# Mutations at the interface of a nanobody and a Myxococcia sterol-binding protein

The target is a sterol-binding protein from Myxococcia, possibly a single domain of it: MSEVKSTFEQIQERFDAGADLGDLAAVYVFKLGDDAGDWTLRIADGKGSVEEGAAEDGTCTINVSAENFVNMVSKKANPQMLFMTGKLKVTGNMGQALKLQKVLG

The starting nanobody, numbered sequentially along the chain, is: QVKLQESGGGLVQPGGSLRLSCASSVPISRFFVMGWYRQAPGKQRELVAGILINGFTGYADSVKGRFTISRDDAKNTVFLQMNSLTTEDTAVYYCNAKLVGPYEEYDYWGQGTQVTVSS

The predicted pose of the binder on its target:
Amino acid sequence: MSEVKSTFEQIQERFDAGADLGDLAAVYVFKLGDDAGDWTLRIADGKGSVEEGAAEDGTCTINVSAENFVNMVSKKANPQMLFMTGKLKVTGNMGQALKLQKVLG
Amino acid sequence: QVKLQESGGGLVQPGGSLRLSCASSVPISRFFVMGWYRQAPGKQRELVAGILINGFTGYADSVKGRFTISRDDAKNTVFLQMNSLTTEDTAVYYCNAKLVGPYEEYDYWGQGTQVTVSS
Repeated sequence: MSEVKSTFEQIQERFDAGADLGDLAAVYVFKLGDDAGDWTLRIADGKGSVEEGAAEDGTCTINVSAENFVNMVSKKANPQMLFMTGKLKVTGNMGQALKLQKVLG
Repeated sequence: QVKLQESGGGLVQPGGSLRLSCASSVPISRFFVMGWYRQAPGKQRELVAGILINGFTGYADSVKGRFTISRDDAKNTVFLQMNSLTTEDTAVYYCNAKLVGPYEEYDYWGQGTQVTVSS
């Protein structure tokens, strides 16, 4: 059982439970490295969904290790500090990247 | 092209203060993150302080409470106020800026400014 898969399932459960996503419209692509693969969070109209794979319509791509990703979602790592240290890299829409902590909970 | 120019380094006694400046050739509102790194002889370059475009600041544990990063968008400049300096702060200090592109993140570095804390 992958910690990454479990973590994305928790994110989906939070979305299904009515997490406050505001008016955010974004397609986050997470690139987690060899073992964990790519994942997409699709957010629109106050709703979010998780899908495995890198969506071609991604608007904000996040490169981060699987370990740091799990730690971000479990609040053991601060996304802003990961950005600053280069352990979390962003391409695409940087405004959407700034909202990442809100998206992940 | 993007150019970063550091200034404000020098020799200071322990307990003293210095203020470093990093002037950018382009508006700093274009950068996702700006920050200060330092490298002491024989050591790896390490983050000292960073400031995100939304104003969030972060600090290495070794400098928390002593150093303050700030930005002045009108002057295209980021500052590092360094107080209560010790010999352990002796290093070359580098300004860094990260620009987010559609397909790549770009790093820009200054040439560095020497800070020496010595009796």

All structures and effects described here are computed predictions, evaluated at the binding interface, rather than measurements.

## The flanks of CDR1 and CDR2

The first mutant combines I28V in CDR1 with T57K in CDR2. Binder Ile28 has no consistent contact with the target, and Thr57 only grazes target Met84. The pair is predicted to be neutral, and the starting design is retained. Neither Val28 nor Lys57 settles against the target, which probably explains the indifference. Binder Val33, Lys98 and Glu105 all gain contact with target Phe83, to no overall advantage.

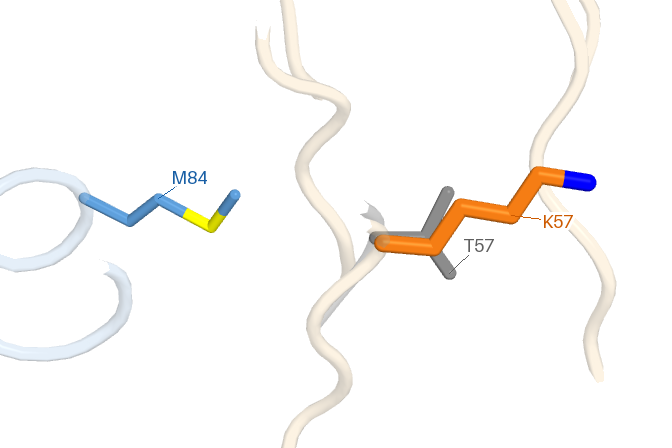
T57K near target Met84, with the old side chain in gray, the new one in orange and the target residue in blue. In every panel, a dashed line is a polar contact in that particular model; a bond that most other predictions lack is treated as absent in the text.

The next mutant carries L52P in CDR2 and Y103F in CDR3. Binder Leu52 rests against target Gln80 and Met84, while Tyr103 just reaches target Thr91. By the model, this mutant is far less likely to bind. It cannot be placed on the target with confidence, so its contacts are unknown. Proline is the more plausible cause, since it shortens an interface side chain and constrains the backbone, but the two mutations are not tested separately.

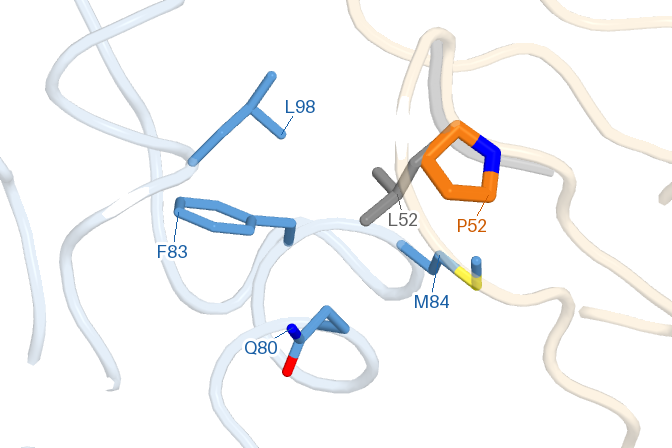
L52P, with the mutant superimposed on the earlier design's pose, beside target Gln80, Phe83, Met84 and Leu98.

N54M replaces a small polar CDR2 residue that lies against target Leu98. Predicted affinity decreases, and the mutation is dropped. Met54 still meets Leu98, so the contacts do not explain the loss. Asparagine may support the turn in CDR2 better than methionine does, even though its neighbor on the target is hydrophobic.

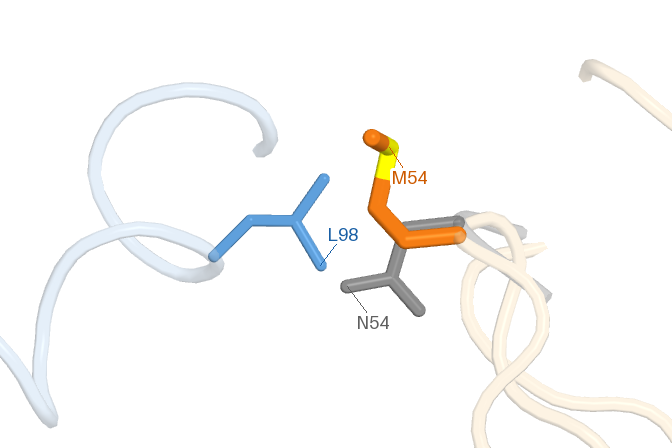
N54M beside target Leu98.

## CDR3 and CDR1 along target residues 89 to 98

In CDR3, P102Q changes a proline that lightly brushes target Thr91 and Gly92. The model sees essentially no difference, and Pro102 stays. Gln102 makes the same marginal contacts, suggesting that the interface depends little on either this side chain or the rigidity of proline.

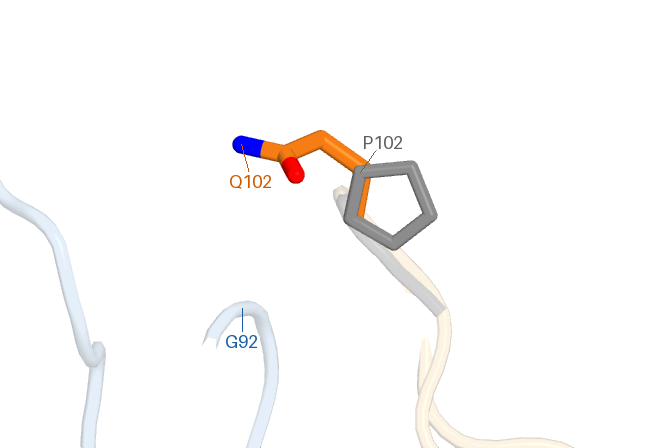
P102Q beside target Gly92.

Another mutant pairs F32I in CDR1 with F56Y in CDR2. Binder Phe32 sits in a hydrophobic patch formed by target Phe83, Val90, Met94, Ala97 and Leu98, and Phe56 lies on target Gln80 and Met84. Predicted affinity is about unchanged, so the starting sequence remains the best design so far. Ile32 keeps Phe83, Met94 and Leu98 but no longer reaches Val90 or Ala97. Tyr56 preserves the contacts of phenylalanine and adds a hydrogen bond to target Asn78. Binder Val33 and Leu47 also pick up target Phe83 and Met81, respectively. Losses and gains may cancel, although this pair alone cannot show that.

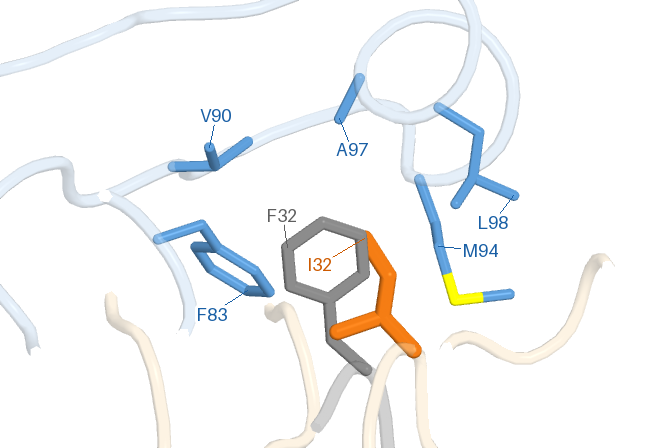
F32I among target Phe83, Val90, Met94, Ala97 and Leu98.

R30S removes a long, positively charged CDR1 side chain that has no lasting contact with the target. The mutation is expected neither to help nor to hurt and is not kept. Ser30 also stays clear of the target, consistent with a position outside the interface.

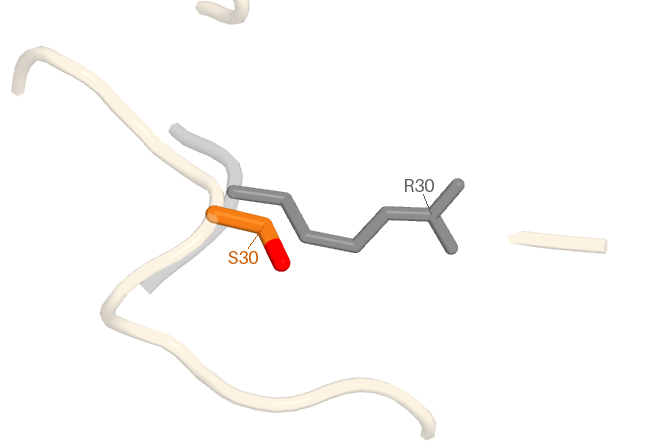
R30S, with no target residue close enough to be drawn.

E105Q exchanges an acid for an amide in CDR3. Binder Glu105 lies along target Lys89 and hydrogen-bonds to the backbone of target Val90. The mutation is predicted to be beneficial, and this mutant becomes the best design so far. Gln105 keeps both interactions and also meets target Phe83, as do binder Val33 and Lys98. The same Phe83 contacts appear in the I28V/T57K mutant without benefit, so they are unlikely to be the whole explanation. A neutral amide probably costs less to bury beside a hydrophobic surface, and it can donate as well as accept hydrogen bonds. The nearby lysine does not appear to require an acidic partner.

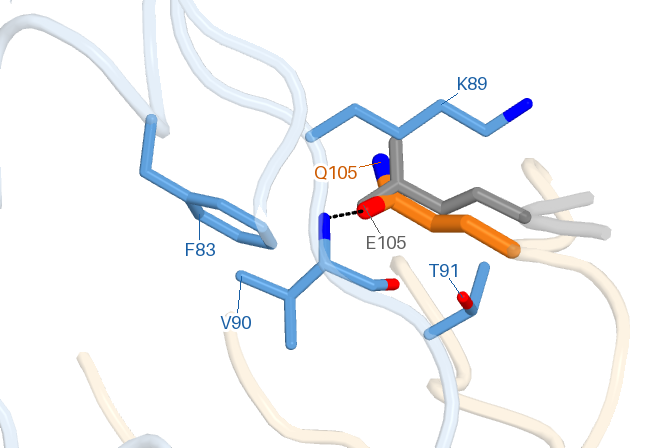
E105Q with target Phe83, Lys89, Val90 and Thr91.

## CDR2 beside target Gln80 and Met84

With Gln105 in place, L52D puts a short, charged side chain where binder Leu52 covers target Gln80 and Met84. The change is expected to hurt, and leucine is retained. Asp52 loses Met84 and only skims target Gln80 and Leu98, while binder Asn54 loses its own contact with Leu98. Added contacts from binder Tyr37 to Met84 and from Gln105 to Val90 do not compensate. The likely problem is that a carboxylate prefers water and gives the methionine no nonpolar surface to rest on.

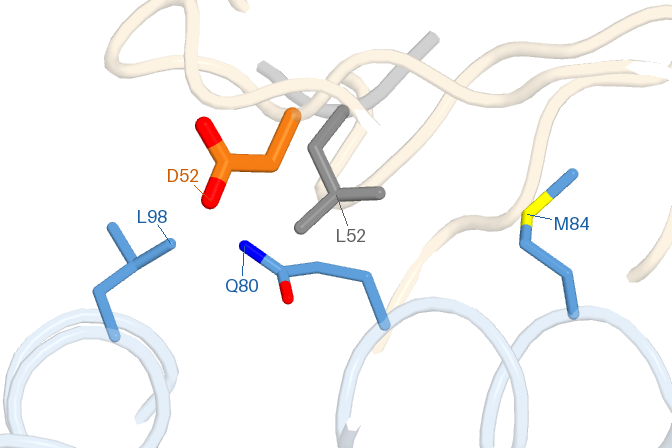
L52D near target Gln80, Met84 and Leu98.

F56Y is now made on its own. In the best design so far, binder Phe56 makes only light contact with target Gln80 and Met84. Predicted affinity increases, and Tyr56 is carried forward with Gln105. The tyrosine hydrogen-bonds to target Asn78 and sits more firmly on Gln80 and Met84. Elsewhere, binder Phe32 gains contact with target Val90, while Lys98 and Gln105 lose target Phe83. The hydroxyl plausibly anchors the ring at the polar edge of this surface. The earlier neutral result with F56Y differs in having both Ile32 and Glu105.

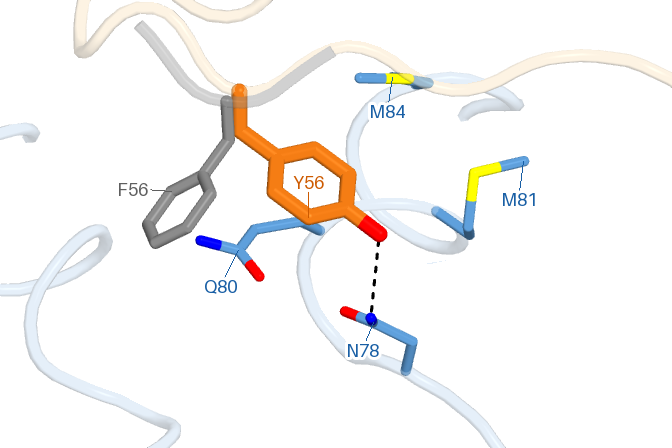
F56Y with target Asn78, Gln80, Met81 and Met84.

## The hydrophobic patch and its borders

F32Y makes the same chemical change in CDR1, where binder Phe32 nestles among target Phe83, Val90, Met94 and Leu98. It is predicted to be strongly deleterious and is discarded. Tyr32 keeps Phe83, Met94 and Leu98 but loses Val90, and binder Lys98 and Gln105 regain Phe83. Isoleucine also loses Val90, in a mutant with no such penalty, so the hydroxyl is the likelier cause. It finds no hydrogen-bond partner on the target here, and it may be costly to bury or too bulky to fit.

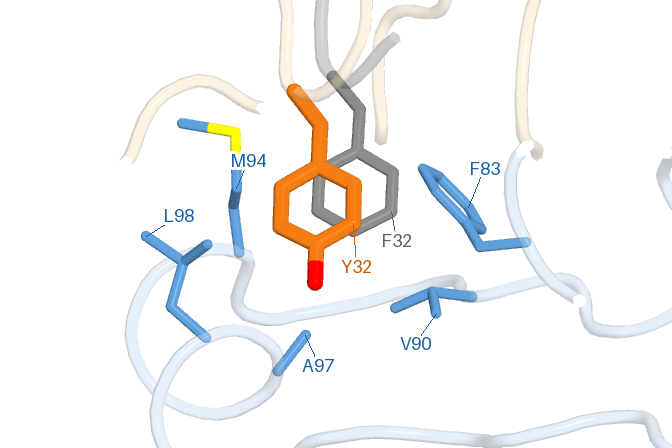
F32Y among target Phe83, Val90, Met94, Ala97 and Leu98.

Y56R and Y103V are introduced together. Binder Tyr56 has its hydrogen bond to target Asn78 and its ring on Gln80 and Met84, whereas Tyr103 is only in glancing contact with target Thr91. The model makes this mutant less likely to bind, and both tyrosines stay. Arg56 loses Asn78 and Met84 and merely brushes target Gln80 and Gln101, while Val103 grazes Thr91 as before. Binder Leu47 gains target Met81 and Lys98 gains Met84, but Phe32 loses Val90. The contacts point toward position 56 as the source of the loss, though a contribution from Y103V cannot be excluded.

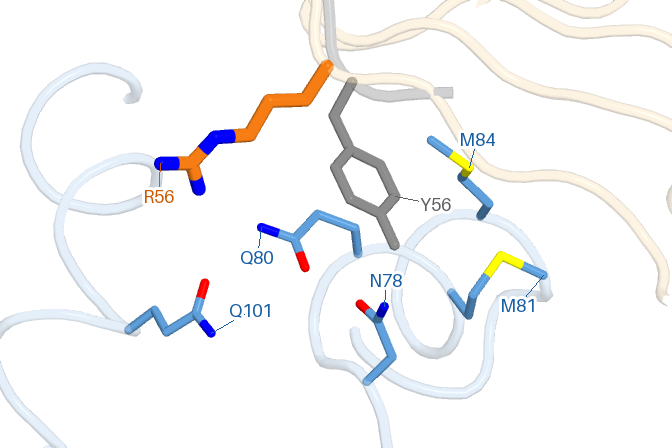
Y56R near target Asn78, Gln80, Met81, Met84 and Gln101.

G101N adds a side chain to the CDR3 glycine whose backbone hydrogen-bonds to the backbone of target Gly92. Predicted affinity decreases sharply, so Gly101 is kept. Asn101 still forms that bond. Binder Phe32 loses target Val90, and Lys98 and Gln105 gain Phe83, but these small shifts do not account for so large an effect. The close approach of the two backbones may require the small size or conformational freedom of glycine.

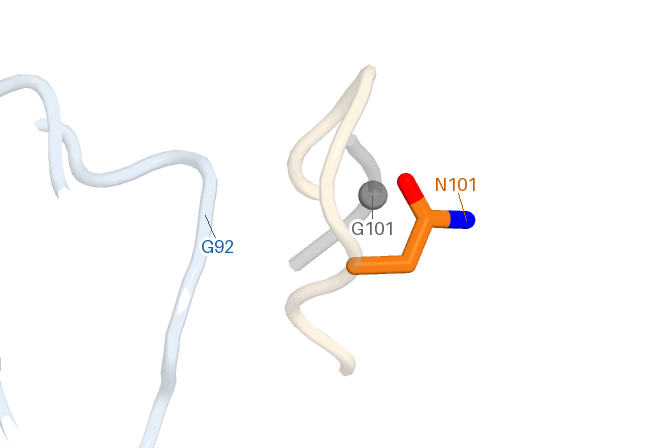
G101N beside target Gly92.

Y56Q replaces the CDR2 tyrosine, which engages target Asn78, Gln80 and Met84, with a flexible polar residue. This is expected to hurt considerably, and the best design so far is unchanged. Gln56 makes no hydrogen bond to Asn78 and has only a faint hold on Gln80 and Met84. Binder Phe32 again loses target Val90, while Lys98 gains Met84. Together with the arginine mutant, this suggests that polar groups cannot stand in for the flat, rigid surface of an aromatic ring.

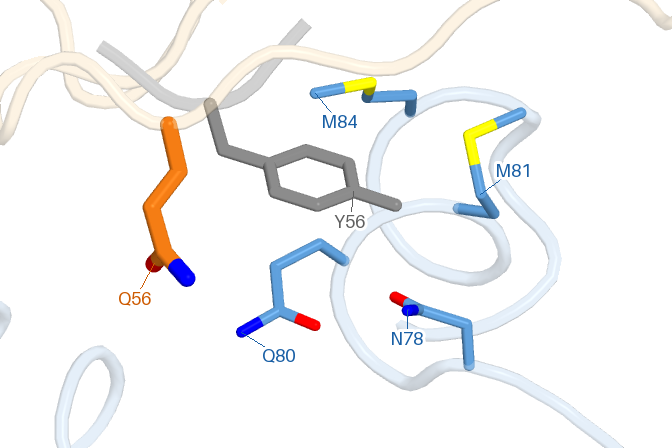
Y56Q near target Asn78, Gln80, Met81 and Met84.

## The binder face over target residues 80 to 85

F32I is next combined with L52F. Binder Phe32 contacts target Phe83, Val90, Met94 and Leu98, and Leu52 contacts target Gln80 and Met84. The mutant is more likely to bind, by the model, and both mutations join the best design so far. Ile32 gives up Val90, while Phe52 keeps the partners of leucine and extends to Phe83. The surrounding residues adjust: binder Leu47 gains target Met81 and Lys98 gains Phe83 and Met84, whereas Tyr56 loses Met84 and Val100 loses Met94. A smaller residue at 32 and a larger one at 52 may fit better around Phe83, which both touch. L52F is never tested alone, so the predicted gain belongs to the pair.

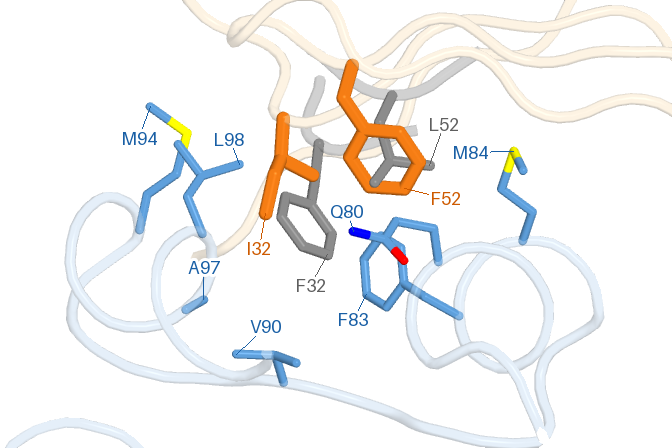
F32I and L52F with target Gln80, Phe83, Met84, Val90, Met94, Ala97 and Leu98.

Y56F removes the hydroxyl in this new setting, where binder Tyr56 rests on target Gln80 but no longer has a steady hydrogen bond to Asn78. The reversion is predicted to be neutral, and Tyr56 is retained. Phe56 touches Gln80 only lightly. With the hydrogen bond already absent, the hydroxyl presumably has little left to contribute.

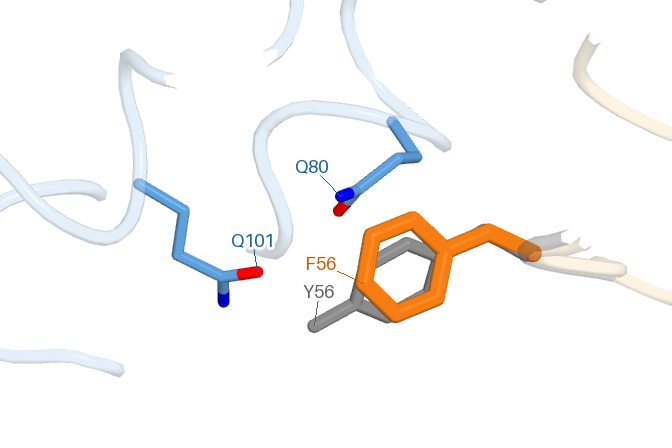
Y56F near target Gln80 and Gln101.

G50N and G58T give side chains to two CDR2 glycines. Binder Gly50 lies just within reach of target Met84, and Gly58 of target Met81 and Met84. A large drop in affinity is predicted, and both glycines stay. Asn50 presses against Met84, Thr58 retains only a light contact with Met81, and binder Leu47 loses target Thr85. The glycines probably leave room for the target's methionines, so filling that space may crowd the helix. Either mutation, or both, could be responsible.

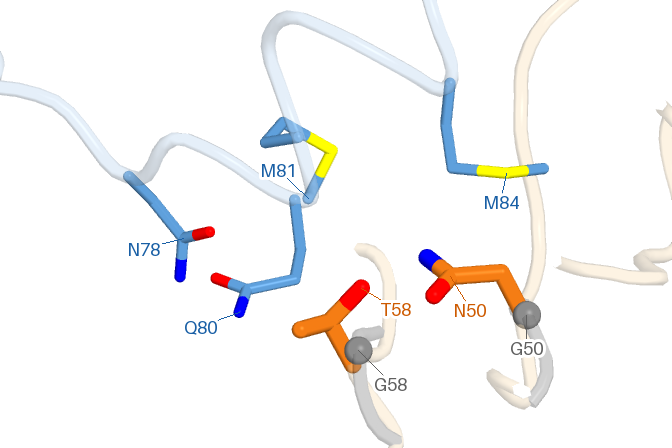
G50N and G58T near target Asn78, Gln80, Met81 and Met84.

S29R in CDR1 is paired with Y56F. Binder Ser29 skims target Met94, and Tyr56 lies against target Gln80. Predicted affinity stays about level, and neither mutation is adopted. Arg29 has the same slight contact with Met94, and Phe56 rests on Gln80. Since Y56F alone is also neutral in this design, the arginine appears to matter little at this peripheral position.

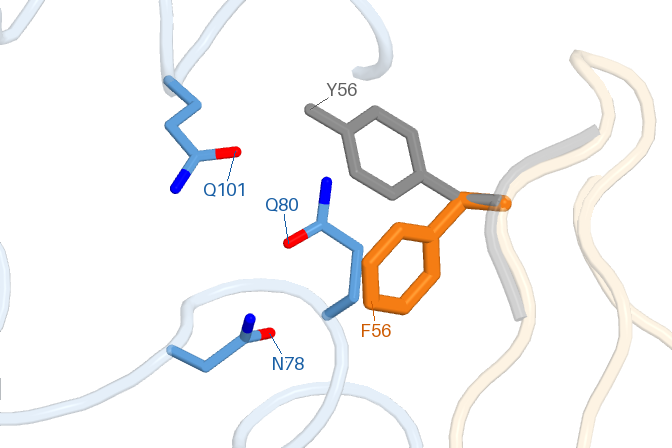
Y56F near target Asn78, Gln80 and Gln101.

## The complete interface

The best design overall carries F32I, L52F, F56Y and E105Q. Its interface is modelled with confidence, and it is predicted to be far more likely to bind than the starting nanobody.

Its sequence is: QVKLQESGGGLVQPGGSLRLSCASSVPISRFIVMGWYRQAPGKQRELVAGIFINGYTGYADSVKGRFTISRDDAKNTVFLQMNSLTTEDTAVYYCNAKLVGPYEQYDYWGQGTQVTVSS

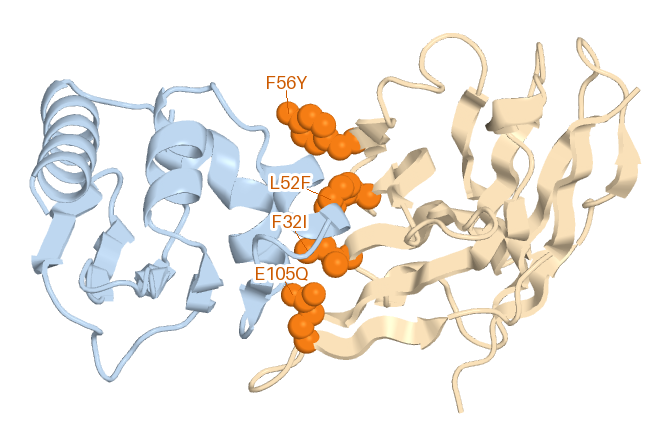
The final complex, with the target in pale blue, the binder in pale orange and the side chains that differ from the start as orange spheres.

The predictions favor a binder that covers target Phe83, Met84, Met94 and Leu98 with well-fitted nonpolar side chains. Binder position 32 suits phenylalanine or isoleucine, and position 52 suits a bulky hydrophobic residue, with Ile32 and Phe52 the best combination tried. Val33, framework Leu47 and the long side chain of Lys98 complete the cover around Phe83 and Met84, while Ile53 and Asn54 meet target Leu98. Position 56 favors an aromatic ring beside target Gln80, and tyrosine has a predicted advantage in the setting where it reaches Asn78.

The modelled hydrogen bonds go to the target's backbone: binder Tyr37 to Met84, Gly101 to Gly92 and Gln105 to Val90, with Val100 lying on target Val90 and Thr91. Glutamine is favored over glutamate at 105, and glycine over asparagine at 101. Binder positions 28, 29, 30, 57 and 102 tolerate the changes tried but offer no gain.

The predictions argue against a hydroxyl-bearing ring at 32, an acid at 52, methionine at 54 and glutamine at 56. On the weaker evidence of paired mutations, they also disfavor proline at 52, arginine at 56 and filling the space left by Gly50 and Gly58.